Designing a minibinder for a Prolixibacter lipocalin-like protein

The surface to be covered on this lipocalin-like protein from Prolixibacter consists mostly of two loops. One displays a run of hydrophobic side chains beside exposed backbone, the other offers aromatic rings and a lysine, and two strand residues border the patch. The binder is a helical protein of 79 residues. All structures and binding outcomes here are computed predictions, not measurements.

Target sequence: MTGRTILLGLLLFIAAQPGCKKNDDLPPEKQILGVWVSTSTEDILDFTDEDTFYKSNKNIHEPYRYQLEKDSIEIQYVGESFIAVPPTKHKYTISGSRLTIDFASKHCFGFPTELLTFVKR

Starting binder sequence: NRELVLEALEMARKYSPEEEREYLEGMREKMRAMIEKAKGDPEKSRRLREMYREFNRAMAAGMSIEAILVSLRRMLAAQ

A model of the two together, with the target as the first chain:
Amino acid sequence: MTGRTILLGLLLFIAAQPGCKKNDDLPPEKQILGVWVSTSTEDILDFTDEDTFYKSNKNIHEPYRYQLEKDSIEIQYVGESFIAVPPTKHKYTISGSRLTIDFASKHCFGFPTELLTFVKR
Amino acid sequence: NRELVLEALEMARKYSPEEEREYLEGMREKMRAMIEKAKGDPEKSRRLREMYREFNRAMAAGMSIEAILVSLRRMLAAQ
Repeated sequence: MTGRTILLGLLLFIAAQPGCKKNDDLPPEKQILGVWVSTSTEDILDFTDEDTFYKSNKNIHEPYRYQLEKDSIEIQYVGESFIAVPPTKHKYTISGSRLTIDFASKHCFGFPTELLTFVKR
Repeated sequence: NRELVLEALEMARKYSPEEEREYLEGMREKMRAMIEKAKGDPEKSRRLREMYREFNRAMAAGMSIEAILVSLRRMLAAQ
């Protein structure tokens, strides 16, 4: 009796814990919003809305336009300058607090030619 | 930013004719947007229109992306 009551209480407590429900249930368009820190470079990406993110490192703070598709992200530099590099598409994954973008298969302006991993801040 | 300009030039040197055309059209669109945004600043608007005229003249003359960027940077440095 006492042991069963304790186990039921523990199960209810575990099942009722907040924070076990993750953003993984949200669509990618909602999951990507916010600040992401690179694990291998000094880059910080701030996805501020549905079509814009900012890349920061040291003294650089530059705007990009983006569009999510099912398995890819289209990215274009849109800073105030005469630089008009066409947009590029990259495979991406997003799960929990990890974002990966494949910059190795095609060069994205302003990024190294590497598979980059970002962690949500 | 000088490093971003150098990266763009290095990429542009490898463009196909179609990629070059896409870059130049994007550049035209960007300059038109900058002019529109500058409507409240007559001096900035006038300088941007002058750069836009130079851009269009350079395109008509068949100048490369690199040559056009050098020309526009020279006009900016005259500020």

In the starting model, the binder's first helix lies against target His107 and Phe109, while side chains from its other three helices surround target Phe82. Helix 2 also forms hydrogen bonds with the backbone of the Phe82 loop. Each mutant is built on, and compared with, the working design, meaning the best design so far. Substitutions always refer to the binder.

1. E7F with L69K is predicted to be strongly unfavorable against this target. Binder Glu7, on helix 1, hydrogen-bonds to target His107 and the backbone of Gly110, while binder Leu69, on helix 4, rests against target Phe82. Phenylalanine cannot make those bonds, and lysine brings charge to a hydrophobic contact. Either could be responsible, but the mutant cannot be placed reliably on the target.

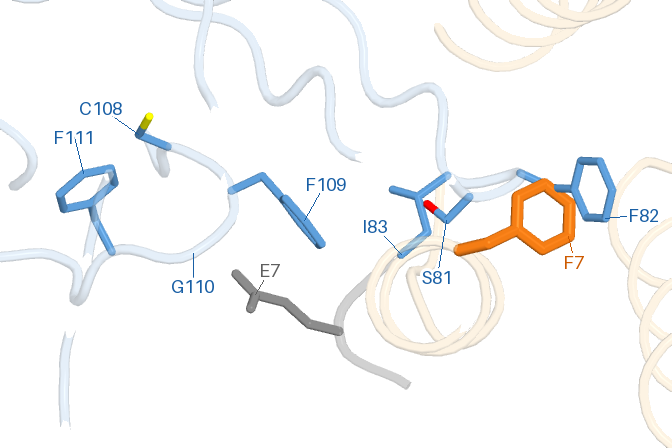
E7F laid onto the earlier design's pose, with the old side chain gray, the new one orange, and target residues including Phe109 and Gly110 blue. Dashes in these pictures mark polar contacts in a single prediction; a bond that most other predictions lack is treated as absent in the text.

2. Binding is evaluated for M51E, which is predicted to hurt it greatly. Binder Met51 reaches from helix 3 to target Phe82, whereas the glutamate keeps no stable contact with the target. A carboxylate is costly to remove from water, so it is probably a poor neighbor for this ring.

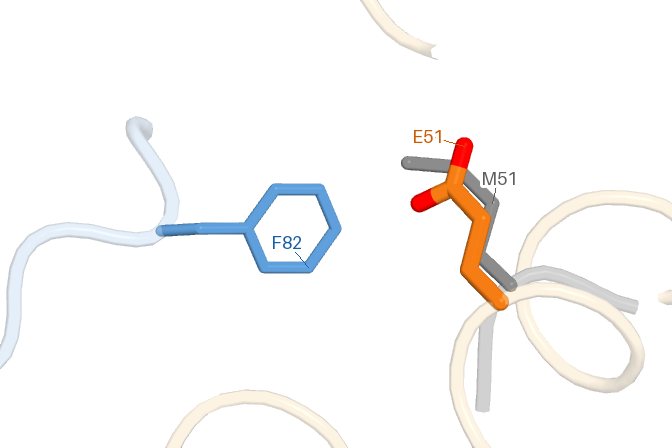
M51E beside target Phe82.

3. With M27I, the binder is expected to be far looser than the working design. On helix 2, binder Met27 touches target Phe82, and isoleucine adds target Ile83 and Ala84. Elsewhere, however, binder Tyr15 and Glu22 leave target Pro86, and binder Glu7 stops packing against target His107. The stiffer, branched side chain may gain local contact by shifting the rest of the interface.

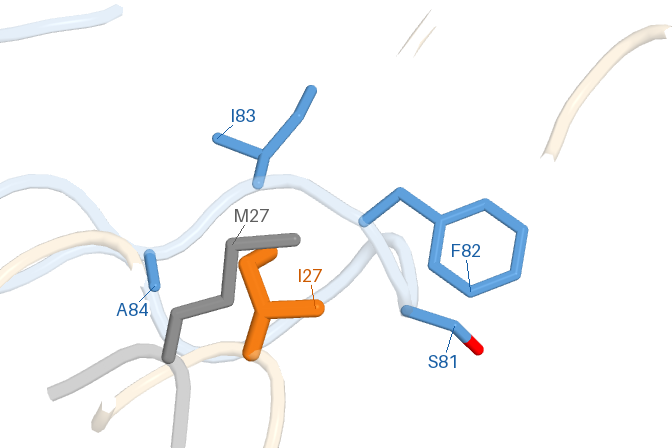
M27I with target Ser81, Phe82, Ile83 and Ala84.

4. K30A with L69F is computed to be highly unfavorable. Binder Lys30, on helix 2, hydrogen-bonds to the target backbone at Gly79, Ser81 and Ile83, which an alanine side chain cannot do. Phenylalanine at position 69 may also crowd target Phe82. No dependable bound arrangement emerges, and the two effects cannot be separated.

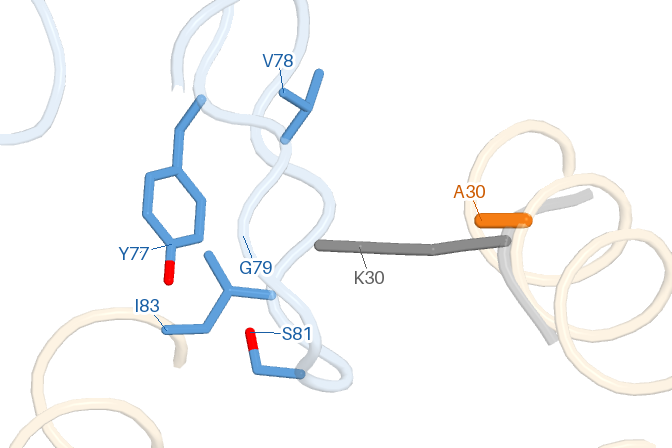
K30A overlaid on the earlier design's pose, near target Gly79, Ser81 and Ile83.

5. Evaluated together, V5E and A8I hurt predicted binding. On helix 1, position 5 only grazes target Ile83 before and after, and position 8 stays against target Ile83 and Phe109. The losses lie further along, where binder Met11 leaves target Val85 and binder Tyr15 leaves target Pro86. Extra bulk at position 8 might lift the helix, though the new charge could also matter.

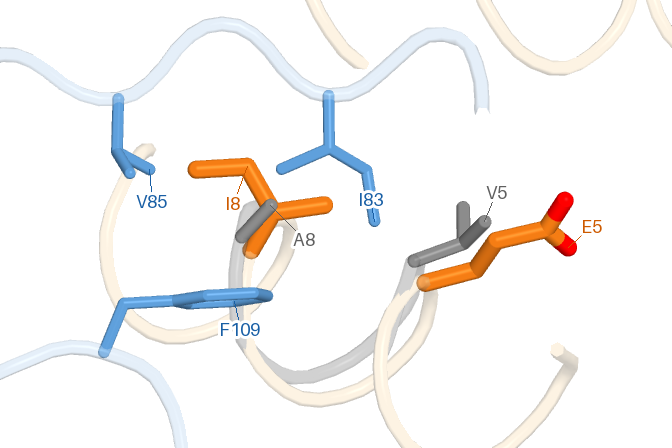
A8I and V5E with target Ile83, Val85 and Phe109.

6. E7D with M51Q gives a binder predicted to be much looser than the working design. Aspartate keeps the charge of binder Glu7 but may be too short to reach target His107 and Gly110. Glutamine puts a polar amide where binder Met51 meets target Phe82. Both explanations are tentative, since the mutant's placement is uncertain.

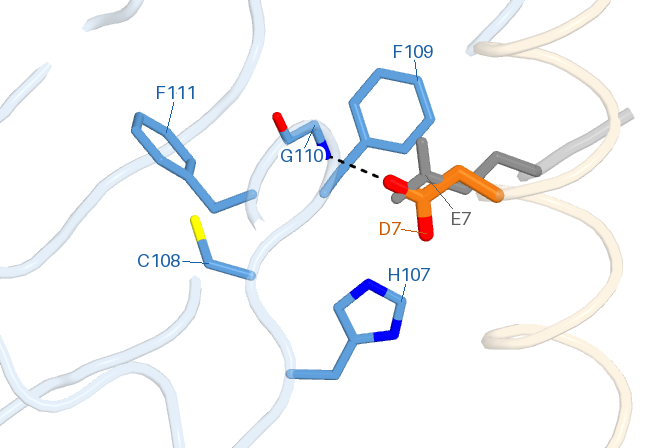
E7D beside the target loop from His107 to Phe111.

7. Y15L is modelled as very unfavorable. Binder Tyr15, in the loop after helix 1, lies against target Pro86, but leucine holds no lasting contact here. Binder Glu22 also loses that proline, and binder Glu7 and Met11 lose their packing against target His107. Aromatic rings pair well with proline, and this pairing may steady the neighboring contacts.

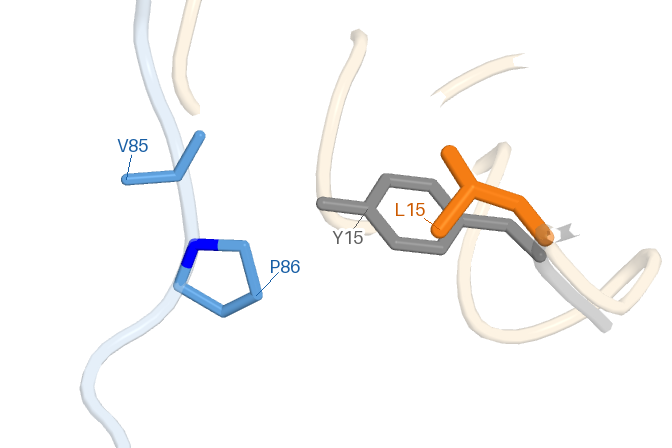
Y15L with target Val85 and Pro86.

8. Binding is computed for A8Y with M11F, which hurts it severely. On helix 1, binder Ala8 fits against target Ile83 and Phe109, and binder Met11 against target Val85, His107 and Phe109. Two aromatic rings a helical turn apart plausibly overfill this face, although there is no trustworthy model of the complex to confirm it.

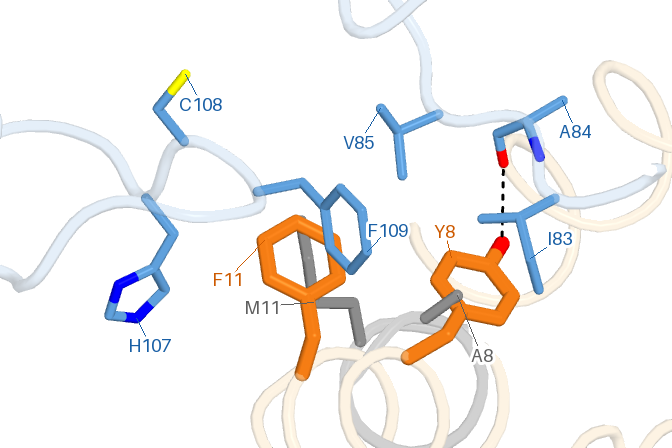
M11F and A8Y with target Ile83, Val85, His107 and Phe109.

9. With E7A and M27Y, the expected result is a far looser binder. Alanine removes the group that bonds to target His107 and Gly110, and tyrosine replaces a flexible methionine beside target Phe82 with a bulky ring. The prediction settles on no clear binding position, so the share of each substitution is unknown.

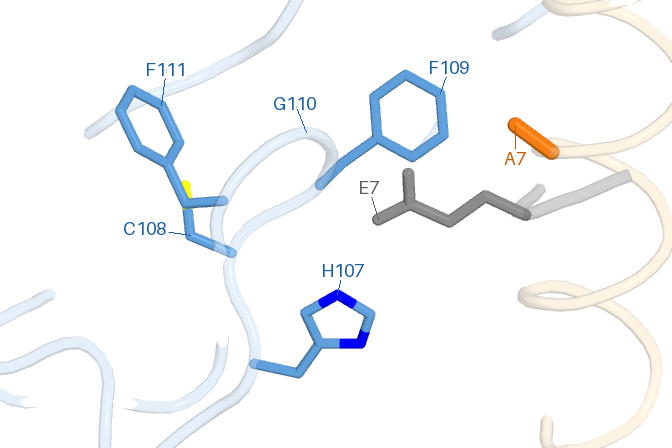
E7A laid onto the earlier design's pose, beside target His107, Phe109 and Gly110.

10. M11V with Y15L is predicted to be unfavorable. Binder Val11 keeps target Val85 but falls short of His107 and Phe109, while binder Leu15 does reach target Pro86 this time. Binder Leu4 loses target Glu62 and Tyr77, and binder Ala8 loses target Phe109, suggesting that helix 1 is less well seated.

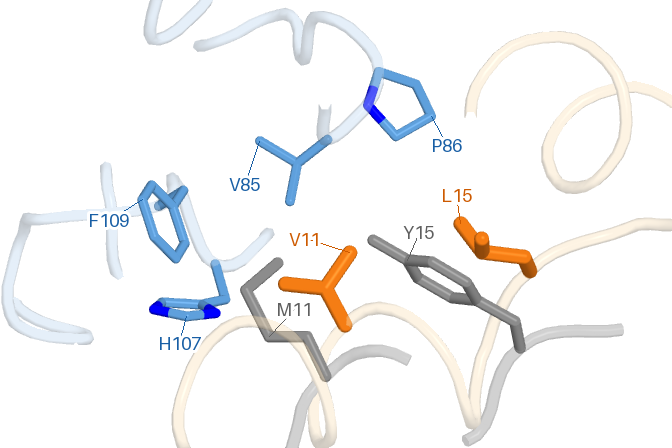
M11V and Y15L with target Val85, Pro86, His107 and Phe109.

11. Binding is evaluated for L4M, which is predicted to help it. Near the start of helix 1, binder Leu4 contacts target Glu62, Tyr77 and Phe109. Methionine keeps these and adds target Ile83, although binder Ala8 loses target Phe109. Its longer, unbranched chain probably adapts better to this patch. L4M joins the working design.

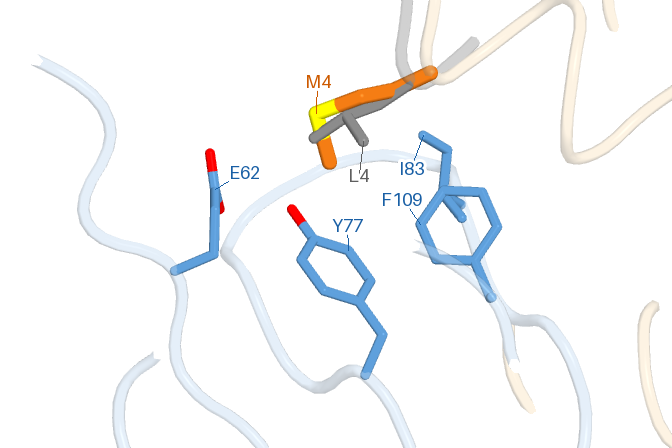
L4M with target Glu62, Tyr77, Ile83 and Phe109.

12. E7Q is expected to leave the binder looser than the new working design. Like glutamate, glutamine bonds to target His107 and the Gly110 backbone and lies against His107 and Phe109, so the contacts do not explain the loss. One possibility is that a negative charge makes those hydrogen bonds stronger.

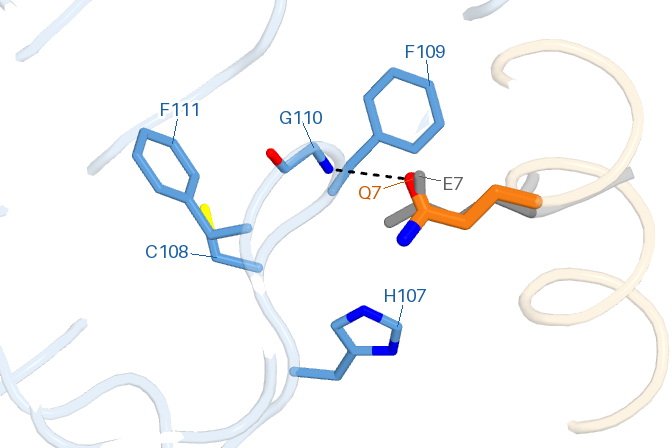
E7Q with target His107, Phe109 and Gly110.

13. Y23R is computed to be strongly unfavorable. In the working design, binder Tyr23 on helix 2 covers the target from Ile83 to Pro86 and bonds to the backbone of target Phe82 and Ala84. Arginine's charge probably suits this hydrophobic stretch poorly, but the mutant has no reliable bound structure to inspect.

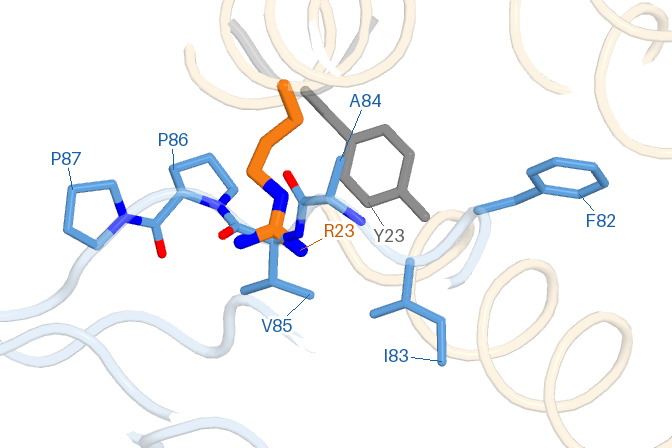
Y23R overlaid on the earlier design's pose, along target Phe82 to Pro87.

14. Evaluated as a pair, Y23M and M34N help predicted binding. Binder Met23 only brushes target Ala84, Val85 and Pro86, giving up the tyrosine's hydrogen bonds. Further along helix 2, binder Asn34 trades methionine's packing against target Glu80, Ser81 and Phe82 for a hydrogen bond to the Glu80 backbone. Binder Met27 gains target Ala84 and binder Lys30 gains target Ser81, while binder Met4, Met11 and Glu22 lose target Glu62, Val85 and Pro86, respectively. Helix 2 may fit the loop better, though neither substitution can be credited alone. Both are carried forward.

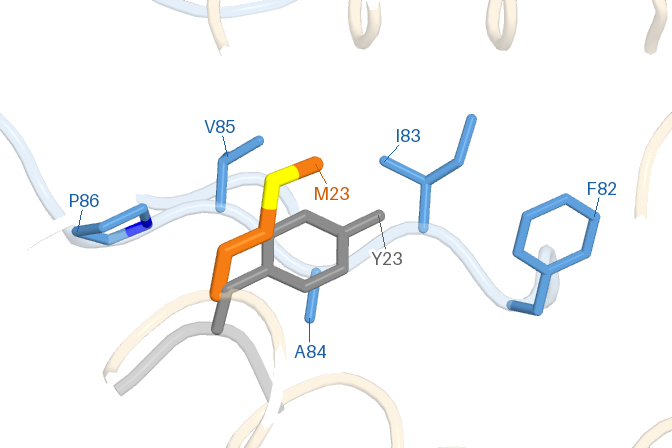
Y23M along the target loop from Phe82 to Pro86.

15. With L72R, the binder is predicted to be much looser than the working design. Arginine on helix 4 still touches target Phe82, as leucine does, and binder Glu22 regains target Pro86. The contacts therefore do not account for the drop, which may reflect the cost of putting a charge in a hydrophobic cluster.

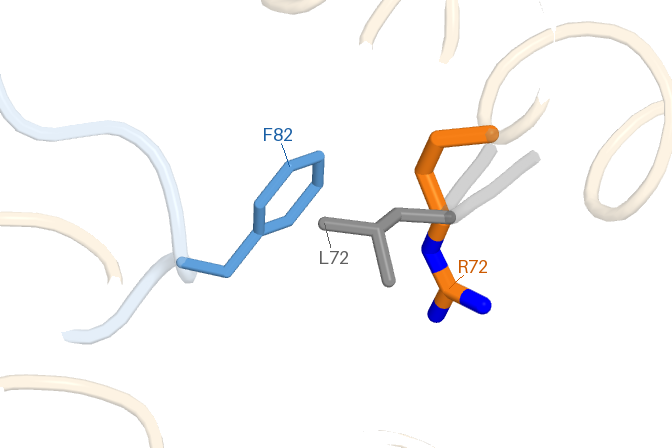
L72R beside target Phe82.

16. M11Y is modelled as highly unfavorable. Tyrosine keeps methionine's contacts with target His107 and Phe109, bonds to their backbone, and adds target Val85 and Cys108. Yet the working design's salt bridge from binder Glu19 to target Lys106 disappears, as does the packing of binder Lys30 against target Ser81. Accommodating the ring may displace interactions worth more than those it adds.

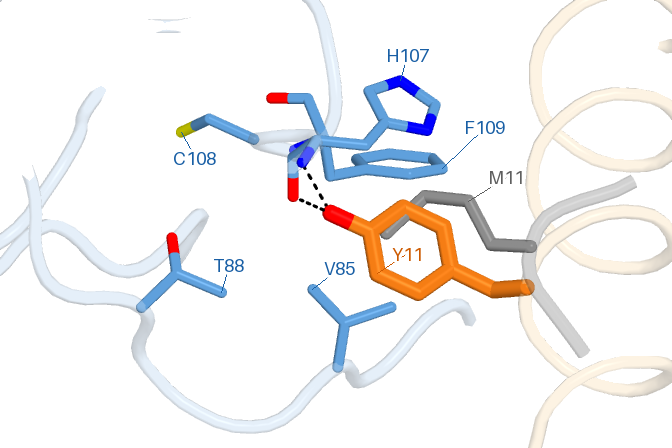
M11Y with target Val85, His107, Cys108 and Phe109.

17. Binding is computed for E19L, which hurts it greatly. Leucine cannot form the salt bridge that binder Glu19, on helix 2, makes with target Lys106. This suggests that the charge pair matters, although the mutant's position is too uncertain to show what else changes.

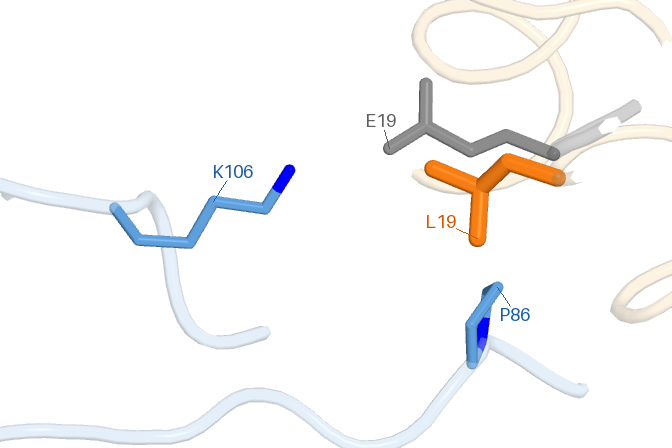
E19L laid onto the earlier design's pose, near target Pro86 and Lys106.

The best design overall is mutant 14, which carries L4M, Y23M and M34N. It is predicted to bind far better than the starting design, and its interface is modelled with confidence.

Final binder sequence: NREMVLEALEMARKYSPEEEREMLEGMREKMRANIEKAKGDPEKSRRLREMYREFNRAMAAGMSIEAILVSLRRMLAAQ

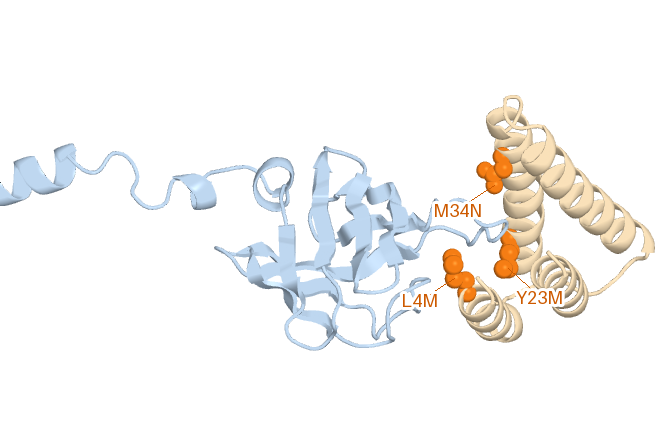
The final complex, with the target pale blue, the binder pale orange, and the side chains changed by L4M, Y23M and M34N as orange spheres.

For this target, the predictions favor a hydrophobic socket around its Phe82, formed in the final binder by Val5, Met27, Met31, Met51 and Leu72. Beside the socket, they favor polar side chains that bond to the loop's backbone, as binder Lys30 and Asn34 do, with Asn34 supported only in company with Met23. An aromatic ring at binder position 15 appears to suit target Pro86.

Along helix 1, the preferred pattern is flexible methionine at positions 4 and 11, probably a small residue at 8, and glutamate at 7 facing target His107 and Gly110. Another glutamate, at binder position 19, pairs with target Lys106. The predictions argue against glutamate at binder position 51, arginine at 23 or 72, isoleucine at 27 and aromatic bulk at 11. Added contact at one position is best judged alongside what the rest of the interface gives up.